Student: The target is the ppGpp-regulated growth inhibitor from Listeria, or possibly one domain of it: MTSGNTELLRSGQIIMLNLSPTSGHRTCLVLSDQIPNSNMVSVAAITSTIRRFPLHIDLPEGLITSGQVLLEQNRMVDANARGFKIIEEVPLGVMDEAKDLLSILFDI

The starting minibinder is: EKRYDITVSEGDYTATVTVIISDDGDTIRMHFILTDEDGNTYEFYGIMVKDPDDDDDFNYIAELIFLDEEILENRRLYRQAIRFFLIVAQLFV

Folding the sequences together gives this model.
């Protein structure tokens, strides 16, 4: 660990993120690159409960993390203020699928 | 359980939606009838269920069930169904 929580988050990382002072952590997929001088990143929760929805992405076999990414439940968070731990990076195919699905949401 | 009847419109599309919310609020069921500019109708269901893994603010998991599979084969209908679901869902979460 080079300097605590000064590391910039990148899209495609799965992180463990503090979402509440009372409940601890939630596993999330980082959707946006954190730019220098900005603490805000977009994340989407990952759940172990499988339900069919066009904006859900099944995580591939072989990852540390299992379940589905819930793209419809994205949010902007100040990850540095909350604290996070990087777990892994997803294969590019997951991010390619996320890009395609988000284009539906934003009509682009 | 509570029931709401909603009409939404976007572009050339209109939907009528029946929303049923369970007494405990854990399940929100939505029945969509989507109508295109030619008057053709397409039926699908949306469901939101409280996430059992939720230990914070990520509370619901969405599901769509397409009764008319033509929606899956038509990009405009597919996008519109997702958008109408999200528009209506935001009213209840």
């Amino acid at each position: 660990m080079t300097s605590g929580n000064t590391e910039l988050l990148r899209s495609g990382q799965i992180i463990m993120l503090n979402l509440s002072p009372t409940s601890g952590h939630r596993t999330c997929l980082v959707l946006s690159d954190q730019i220098p001088n900005s603490n805000m990143v977009s994340v989407a929760a990952i759940t172990s409960t499988i339900r069919r929805f066009p904006l859900h992405i099944d995580l591939p076999e072989g990852l540390i993390t299992s379940g589905q990414v819930l793209l419809e439940q994205n949010r902007m968070v100040d990850a540095n203020a909350r604290g996070f731990k990087i777990i892994e990076e997803v294969p590019l195919g997951v991010m390619d699928e996320a890009k395609d699905l988000l284009s539906i949401l934003f009509d682009i | 359980e509570k029931r709401y009847d909603i009409t939404v419109s976007e572009g050339d599309y209109t939907a009528t939606v029946t929303v049923i919310i369970s007494d405990d609020g854990d399940t929100i069921r939505m029945h969509f009838i989507l109508t295109d500019e030619d008057g053709n109708t397409y039926e699908f269901y949306g469901i939101m269920v409280k996430d059992p893994d939720d230990d914070d603010d990520f509370n619901y998991i969405a599901e769509l069930i397409f009764l008319d599979e033509e929606i899956l084969e038509n990009r405009r209908l597919y996008r519109q169904a997702i958008r109408f679901f999200l528009i209506v869902a935001q009213l209840f979460v």

Where do they meet?

Tutor: An acidic binder loop faces the target's Arg26, Thr47, Ser48 and Arg75. The binder's fifth strand runs along target residues Arg51 to Pro54, and its second helix reaches the target's Phe53, Pro54, Ile104 and Asp107. All structures and binding effects here are model predictions, and experiments might disagree.

Student: What about Pro52 to Phe with Asn59 to Gln, in the binder's loop?

Tutor: That variant is predicted to bind worse than the start, which remains the current lead. Pro52 only grazes the target's Thr49, and Asn59 its Gln73. Such faint contacts don't explain why the model can no longer place the binder reliably.

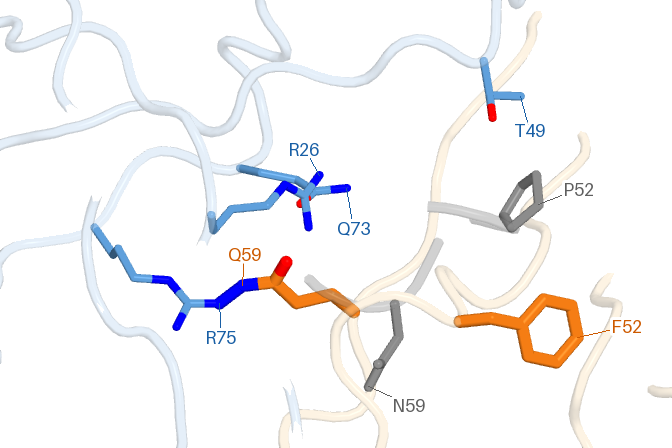
Pro52 to Phe and Asn59 to Gln near the target's Arg26, Thr49, Gln73 and Arg75, with old side chains gray, new ones orange and target residues blue. These views use one predicted model apiece and draw its polar contacts as dashes; the text follows the consensus of the predictions, so the two can differ.

Student: Asp54 to Gly in the loop, with Arg79 to Phe in the helix?

Tutor: A large predicted gain, making this the current lead. Both mutations give up salt bridges, to the target's Arg26 and Asp107 respectively, though Phe79 still rests on its Ile104. Binder Asp53 and Phe58 gain backbone hydrogen bonds to Arg26, and Asp55 meets the target's Leu19. Glycine's flexibility may let the loop settle closer.

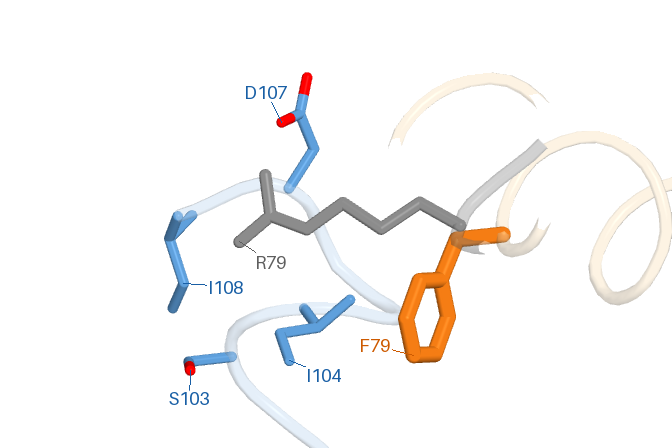
Arg79 to Phe beside the target's Ile104, Asp107 and Ile108.

Student: Building on that, Gly54 to Lys and Asp55 to Tyr?

Tutor: Far less likely to bind, by the model. Gly54 skims the target's Arg26 and Asp55 lies against its Leu19, but the variant's placement is uncertain. Added bulk and positive charge probably sit badly beside arginine.

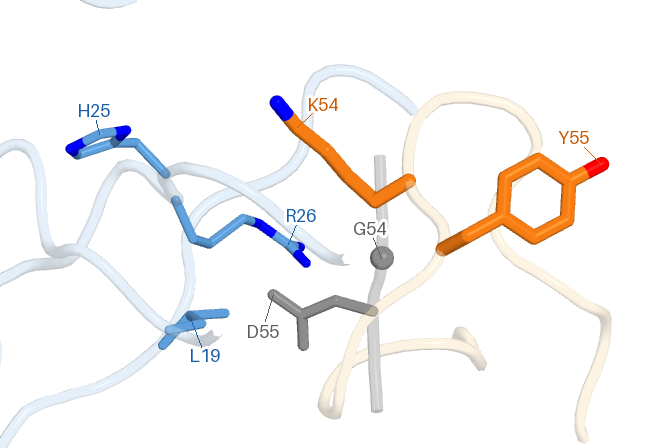
Gly54 to Lys and Asp55 to Tyr near the target's Leu19 and Arg26.

Student: Phe58 to Asp in the loop, and Tyr78 to Leu in the helix?

Tutor: This is a predicted loss. Phe58 packs against the target's Arg26, Cys28, Ala45, Gln73 and Arg75, whereas aspartate holds no lasting contact. Leu78 hardly reaches the target's Pro54, which tyrosine covers. Either ring may be missed.

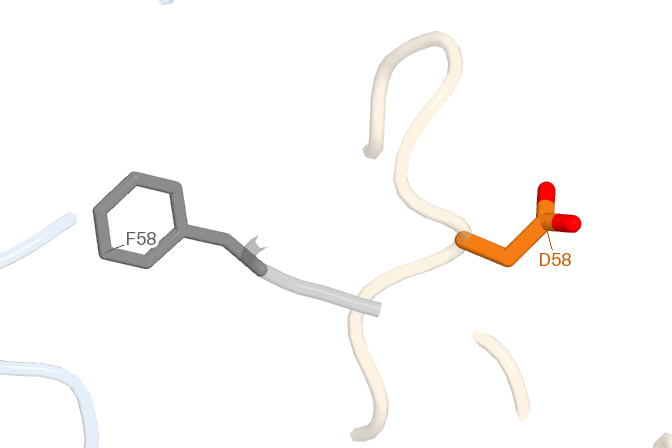
Phe58 to Asp, with the old binder overlaid on the new pose and no target residue near enough to draw.

Student: Pro52 to Asp, with Glu63 to Gln in the strand?

Tutor: It is predicted to bind much worse, and no dependable pose emerges. Glutamine lacks the charge for Glu63's salt bridge to the target's Arg51. Proline hardly contacts the target, but may hold the loop in shape.

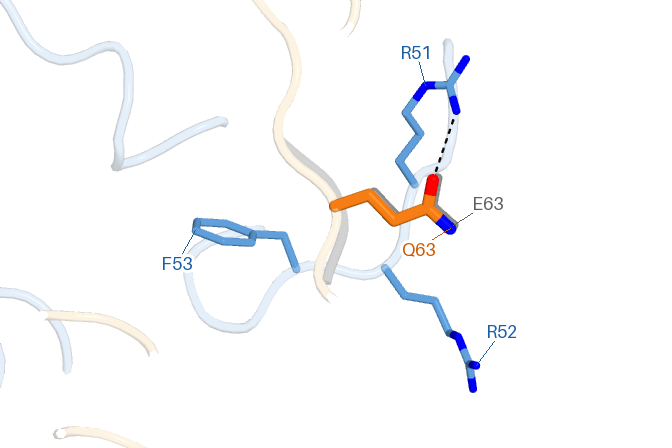
Glu63 to Gln beside the target's Arg51, Arg52 and Phe53.

Student: Asp53 to Tyr in the loop, and Phe85 to Gln in the helix?

Tutor: A large predicted loss. Asp53 hydrogen-bonds to the target's Ser48 and Arg26, while tyrosine just brushes Arg26. Polar Gln85 nearly loses the target's Phe53, which Phe85 meets ring to ring. Binder Asp57 also loses its salt bridge to target Arg75.

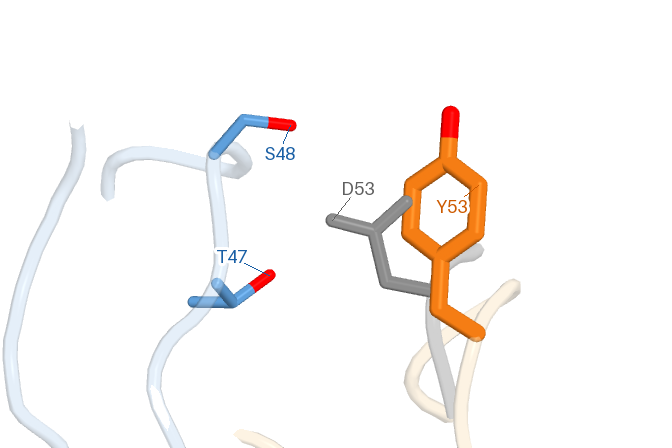
Asp53 to Tyr near the target's Thr47 and Ser48.

Student: Asp57 to Tyr in the loop, with Ile61 to Glu in the strand?

Tutor: By the model, binding becomes far less likely, with no clear placement. Asp57 pairs with the target's Arg75 and Arg82, which neutral tyrosine cannot do as a salt bridge. Ile61 nestles against its Thr49, Arg51 and Leu70, where burying a charge could be costly.

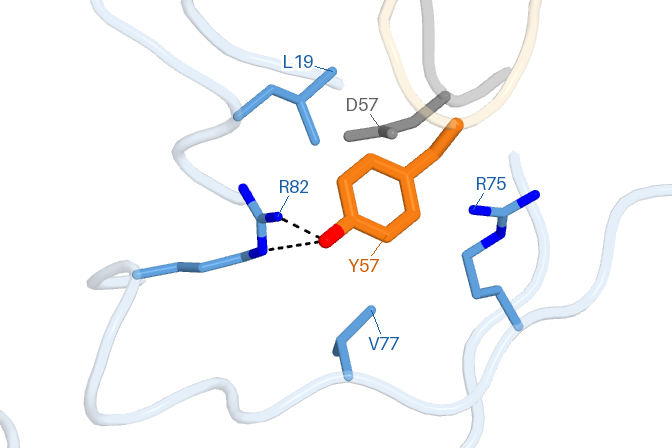
Asp57 to Tyr near the target's Leu19, Arg75 and Arg82.

Student: Met48 to Phe in the fourth strand, and Tyr60 to Leu in the fifth?

Tutor: The variant is predicted to bind far worse. Met48's slight touch on the target's Gln73 disappears, but Leu60 keeps the backbone hydrogen bond there. Binder Ile82 and Leu86 lose the target's Leu55 and Phe53, so the binder's own packing may have shifted.

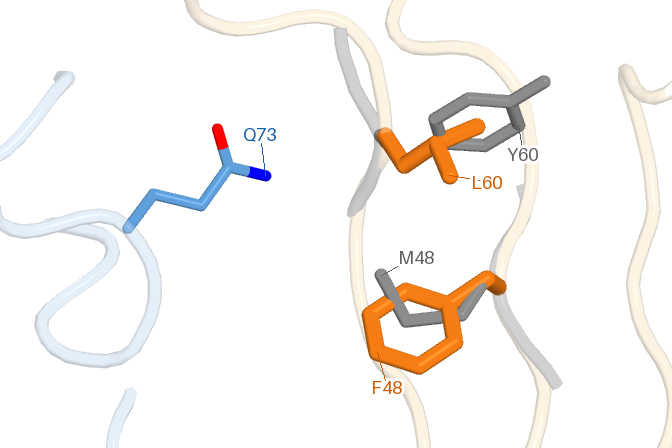
Met48 to Phe and Tyr60 to Leu near the target's Gln73.

Student: Asp57 to Val with Tyr60 to Asn?

Tutor: The predicted loss is large. Both keep their backbone hydrogen bonds, to the target's Arg75 and Gln73 respectively. Valine touches its Leu19 but forfeits the salt bridges to Arg75 and Arg82. Lost charge is a plausible cause, though so is the lost tyrosine.

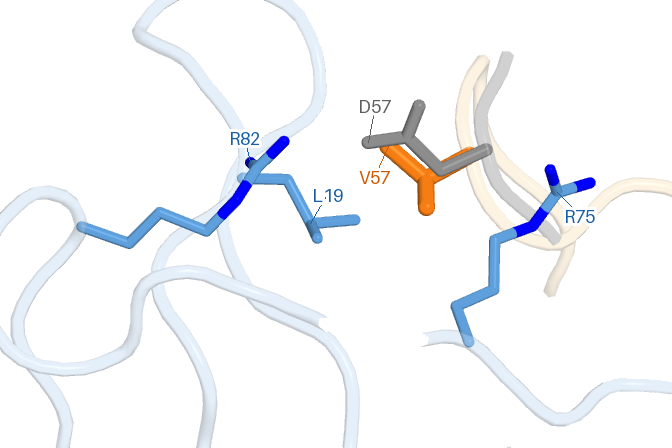
Asp57 to Val beside the target's Leu19, Arg75 and Arg82.

Student: Asp51 to His in the loop, and Ile82 to Val in the helix?

Tutor: Much less likely to bind, by the model, and the pose is unresolved. Histidine poorly mimics an aspartate that pairs with the target's Arg26 and hydrogen-bonds to its Thr47. Valine offers less surface than Ile82 to the target's Phe53, Pro54 and Leu55.

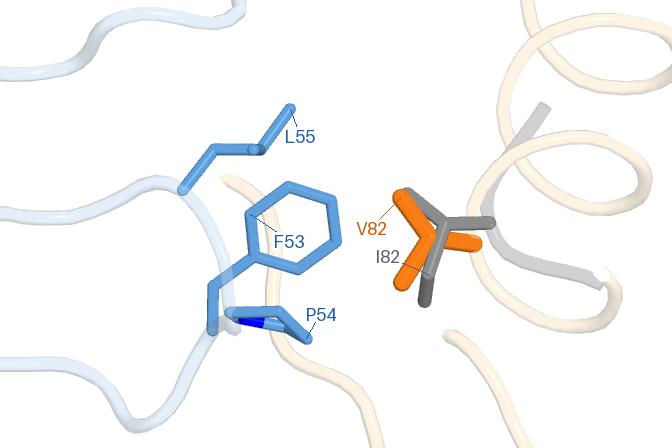
Ile82 to Val near the target's Phe53, Pro54 and Leu55.

Student: Val49 to Thr in the fourth strand, with Phe79 back to Arg?

Tutor: This is predicted to bind better, and becomes the current lead. Where phenylalanine simply leans on the target's Ile104, arginine adds a hydrogen bond to that backbone and a salt bridge to its Asp107. Thr49 loosens valine's contact with the target's Arg51, and binder Glu63 loses its salt bridge there. I infer that arginine helps here, and that the earlier gain owes more to Gly54, though neither is isolated.

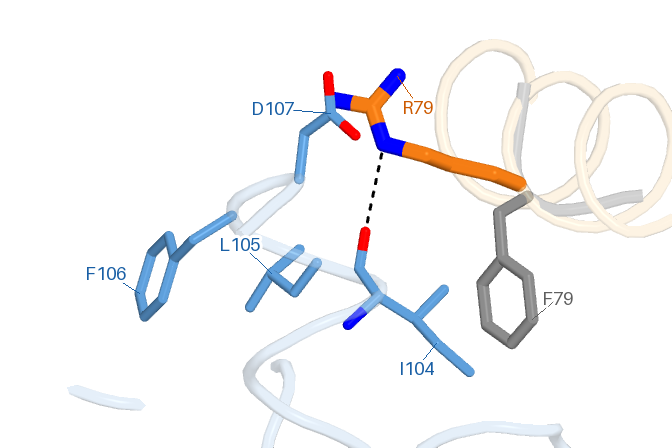
Phe79 to Arg beside the target's Ile104 and Asp107.

Student: From there, Asp55 to Gln and Phe85 to Leu?

Tutor: Predicted binding is far worse. In the current lead, Asp55 forms salt bridges with the target's Arg26 and Arg75; neutral glutamine merely grazes its Leu19 and Ser23. Leu85 still meets the target's Phe53, so the contacts point more toward the lost charge.

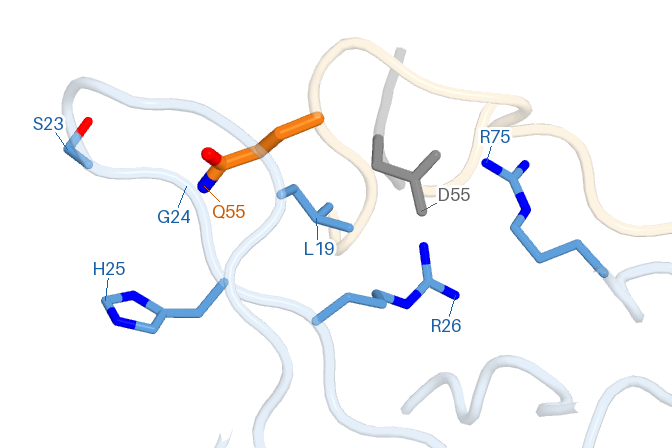
Asp55 to Gln near the target's Leu19, Ser23, Arg26 and Arg75.

Student: Gly54 to Leu with Arg79 to Glu?

Tutor: That brings a large predicted loss. Leu54 finds no stable partner, and neighboring Asp53 and Asp55 lose contacts. Glu79 still touches the target's Ile104, but loses the hydrogen bond and salt bridge, and may repel its Asp107.

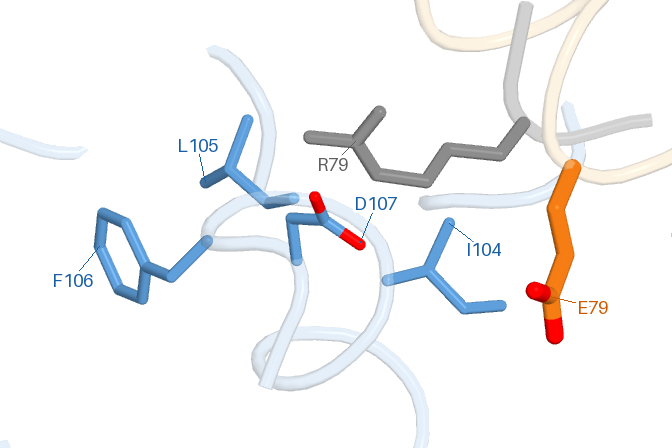
Arg79 to Glu beside the target's Ile104 and Asp107.

Student: Phe58 to Asp again, now with Ile82 to Leu?

Tutor: The model makes it far less likely to bind. Leu82 extends isoleucine's contact with the target's Pro54 to its Phe53 and Leu55. But Asp58 again disengages, and nearby loop contacts go too. Even among arginines, this position seems to need a ring more than a charge.

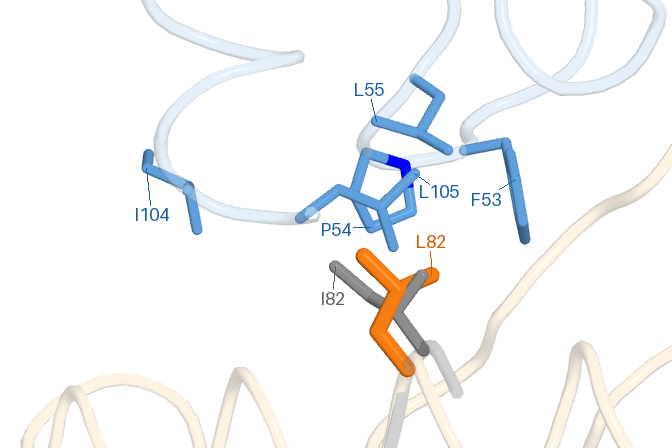
Ile82 to Leu against the target's Phe53, Pro54 and Leu55.

Student: Glu63 to Val in the strand, and Leu86 to Val in the helix?

Tutor: A large predicted loss, leaving the binder's position in doubt. Glu63 lies along the target's Arg51, and Leu86 against its Glu72. Shorter valines may reach neither, and valine suits a helix less well than leucine.

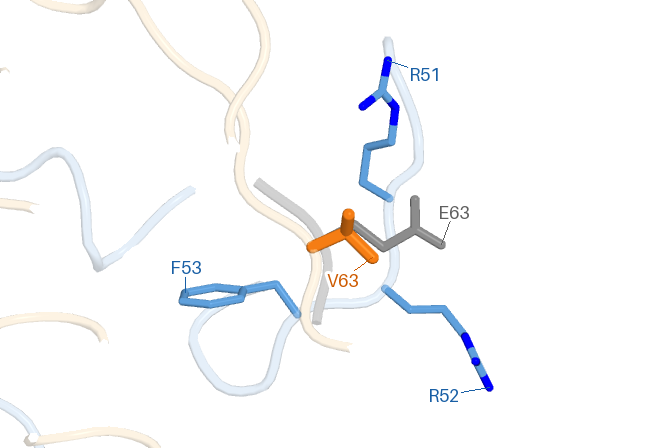
Glu63 to Val near the target's Arg51, Arg52 and Phe53.

Student: Gly54 back to Asp, with Ile61 to Leu?

Tutor: This variant is predicted to bind much worse. Asp54 regains its salt bridge to the target's Arg26, and Leu61 keeps its Thr49 and Arg51 while adding Thr47. Yet binder Asp53 loses its backbone bond to Arg26, and Asp55 its salt bridge to target Arg75. A side chain at 54 may cost the loop more than it earns.

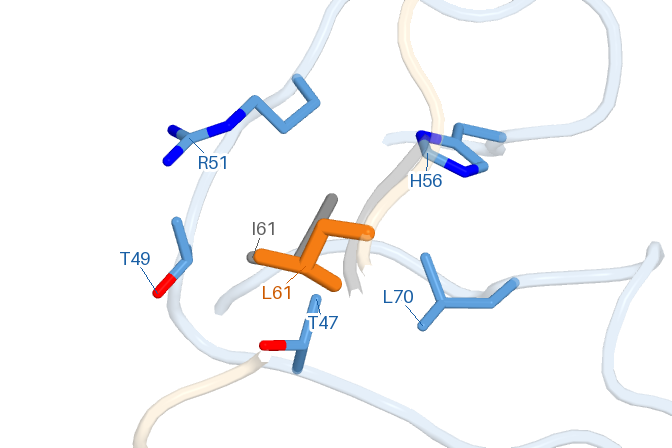
Ile61 to Leu among the target's Thr47, Thr49, Arg51 and Leu70.

Student: Asp56 to Leu in the loop, with Glu63 to Phe?

Tutor: Binding is far less likely, by the model, which settles on no pose. Leucine's side chain cannot replace Asp56's hydrogen bonds to the target's Thr22 and Ser23, and phenylalanine removes the acid beside its Arg51.

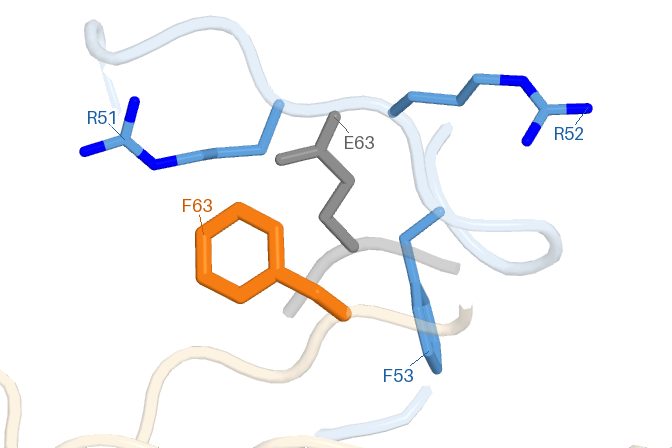
Glu63 to Phe near the target's Arg51, Arg52 and Phe53.

Student: Gly54 to Glu and Ile61 to Tyr?

Tutor: The predicted loss is large, and the docking is unreliable. Glutamate might crowd the loop beside the target's Arg26, while tyrosine may be too big for isoleucine's spot against its Thr49 and Arg51.

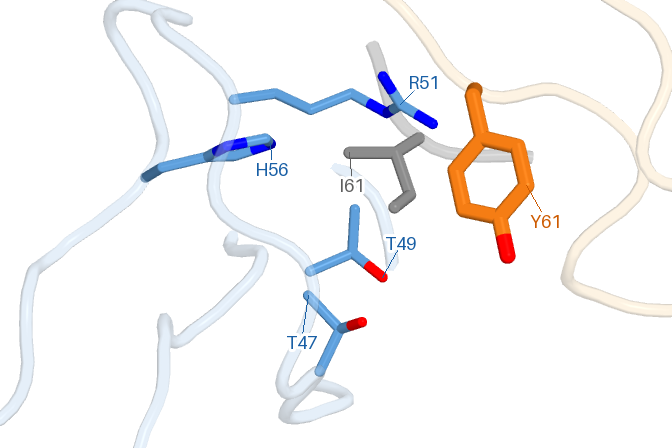
Ile61 to Tyr near the target's Thr47, Thr49, Arg51 and His56.

Student: Which design comes out best overall?

Tutor: The one carrying Val49 to Thr and Asp54 to Gly, with Arg79 restored. It is predicted to bind far better than the start, with a confidently modelled interface. Its sequence is: EKRYDITVSEGDYTATVTVIISDDGDTIRMHFILTDEDGNTYEFYGIMTKDPDGDDDFNYIAELIFLDEEILENRRLYRQAIRFFLIVAQLFV

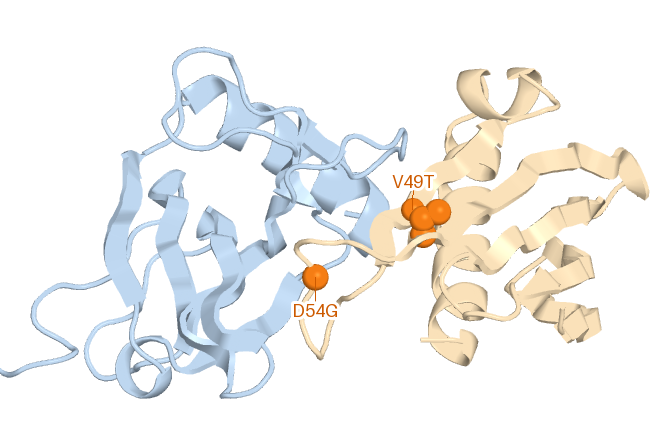
The final complex, with the target pale blue, the binder pale orange and the side chains at Thr49 and Gly54 marked as orange spheres.

Student: So what does this target want?

Tutor: The mutations come in pairs, so single positions remain inferences. The predictions favor aspartates at binder positions 51, 53, 55, 56 and 57, matching the target's Arg26, Arg75 and nearby serines and threonines, with glycine at 54 and an aromatic ring at 58. The binder's strand bonds through its backbone at 60 and 64, with Ile61 and Glu63 against target Arg51. Hydrophobic Leu64, Phe66, Tyr78, Ile82 and Phe85 cover the target's Phe53 and Pro54, while Arg79 complements its Asp107. The predictions argue against neutralizing the loop's acids, adding a side chain at 54, replacing Pro52 or Tyr60, or putting an acid at 58, 61 or 79.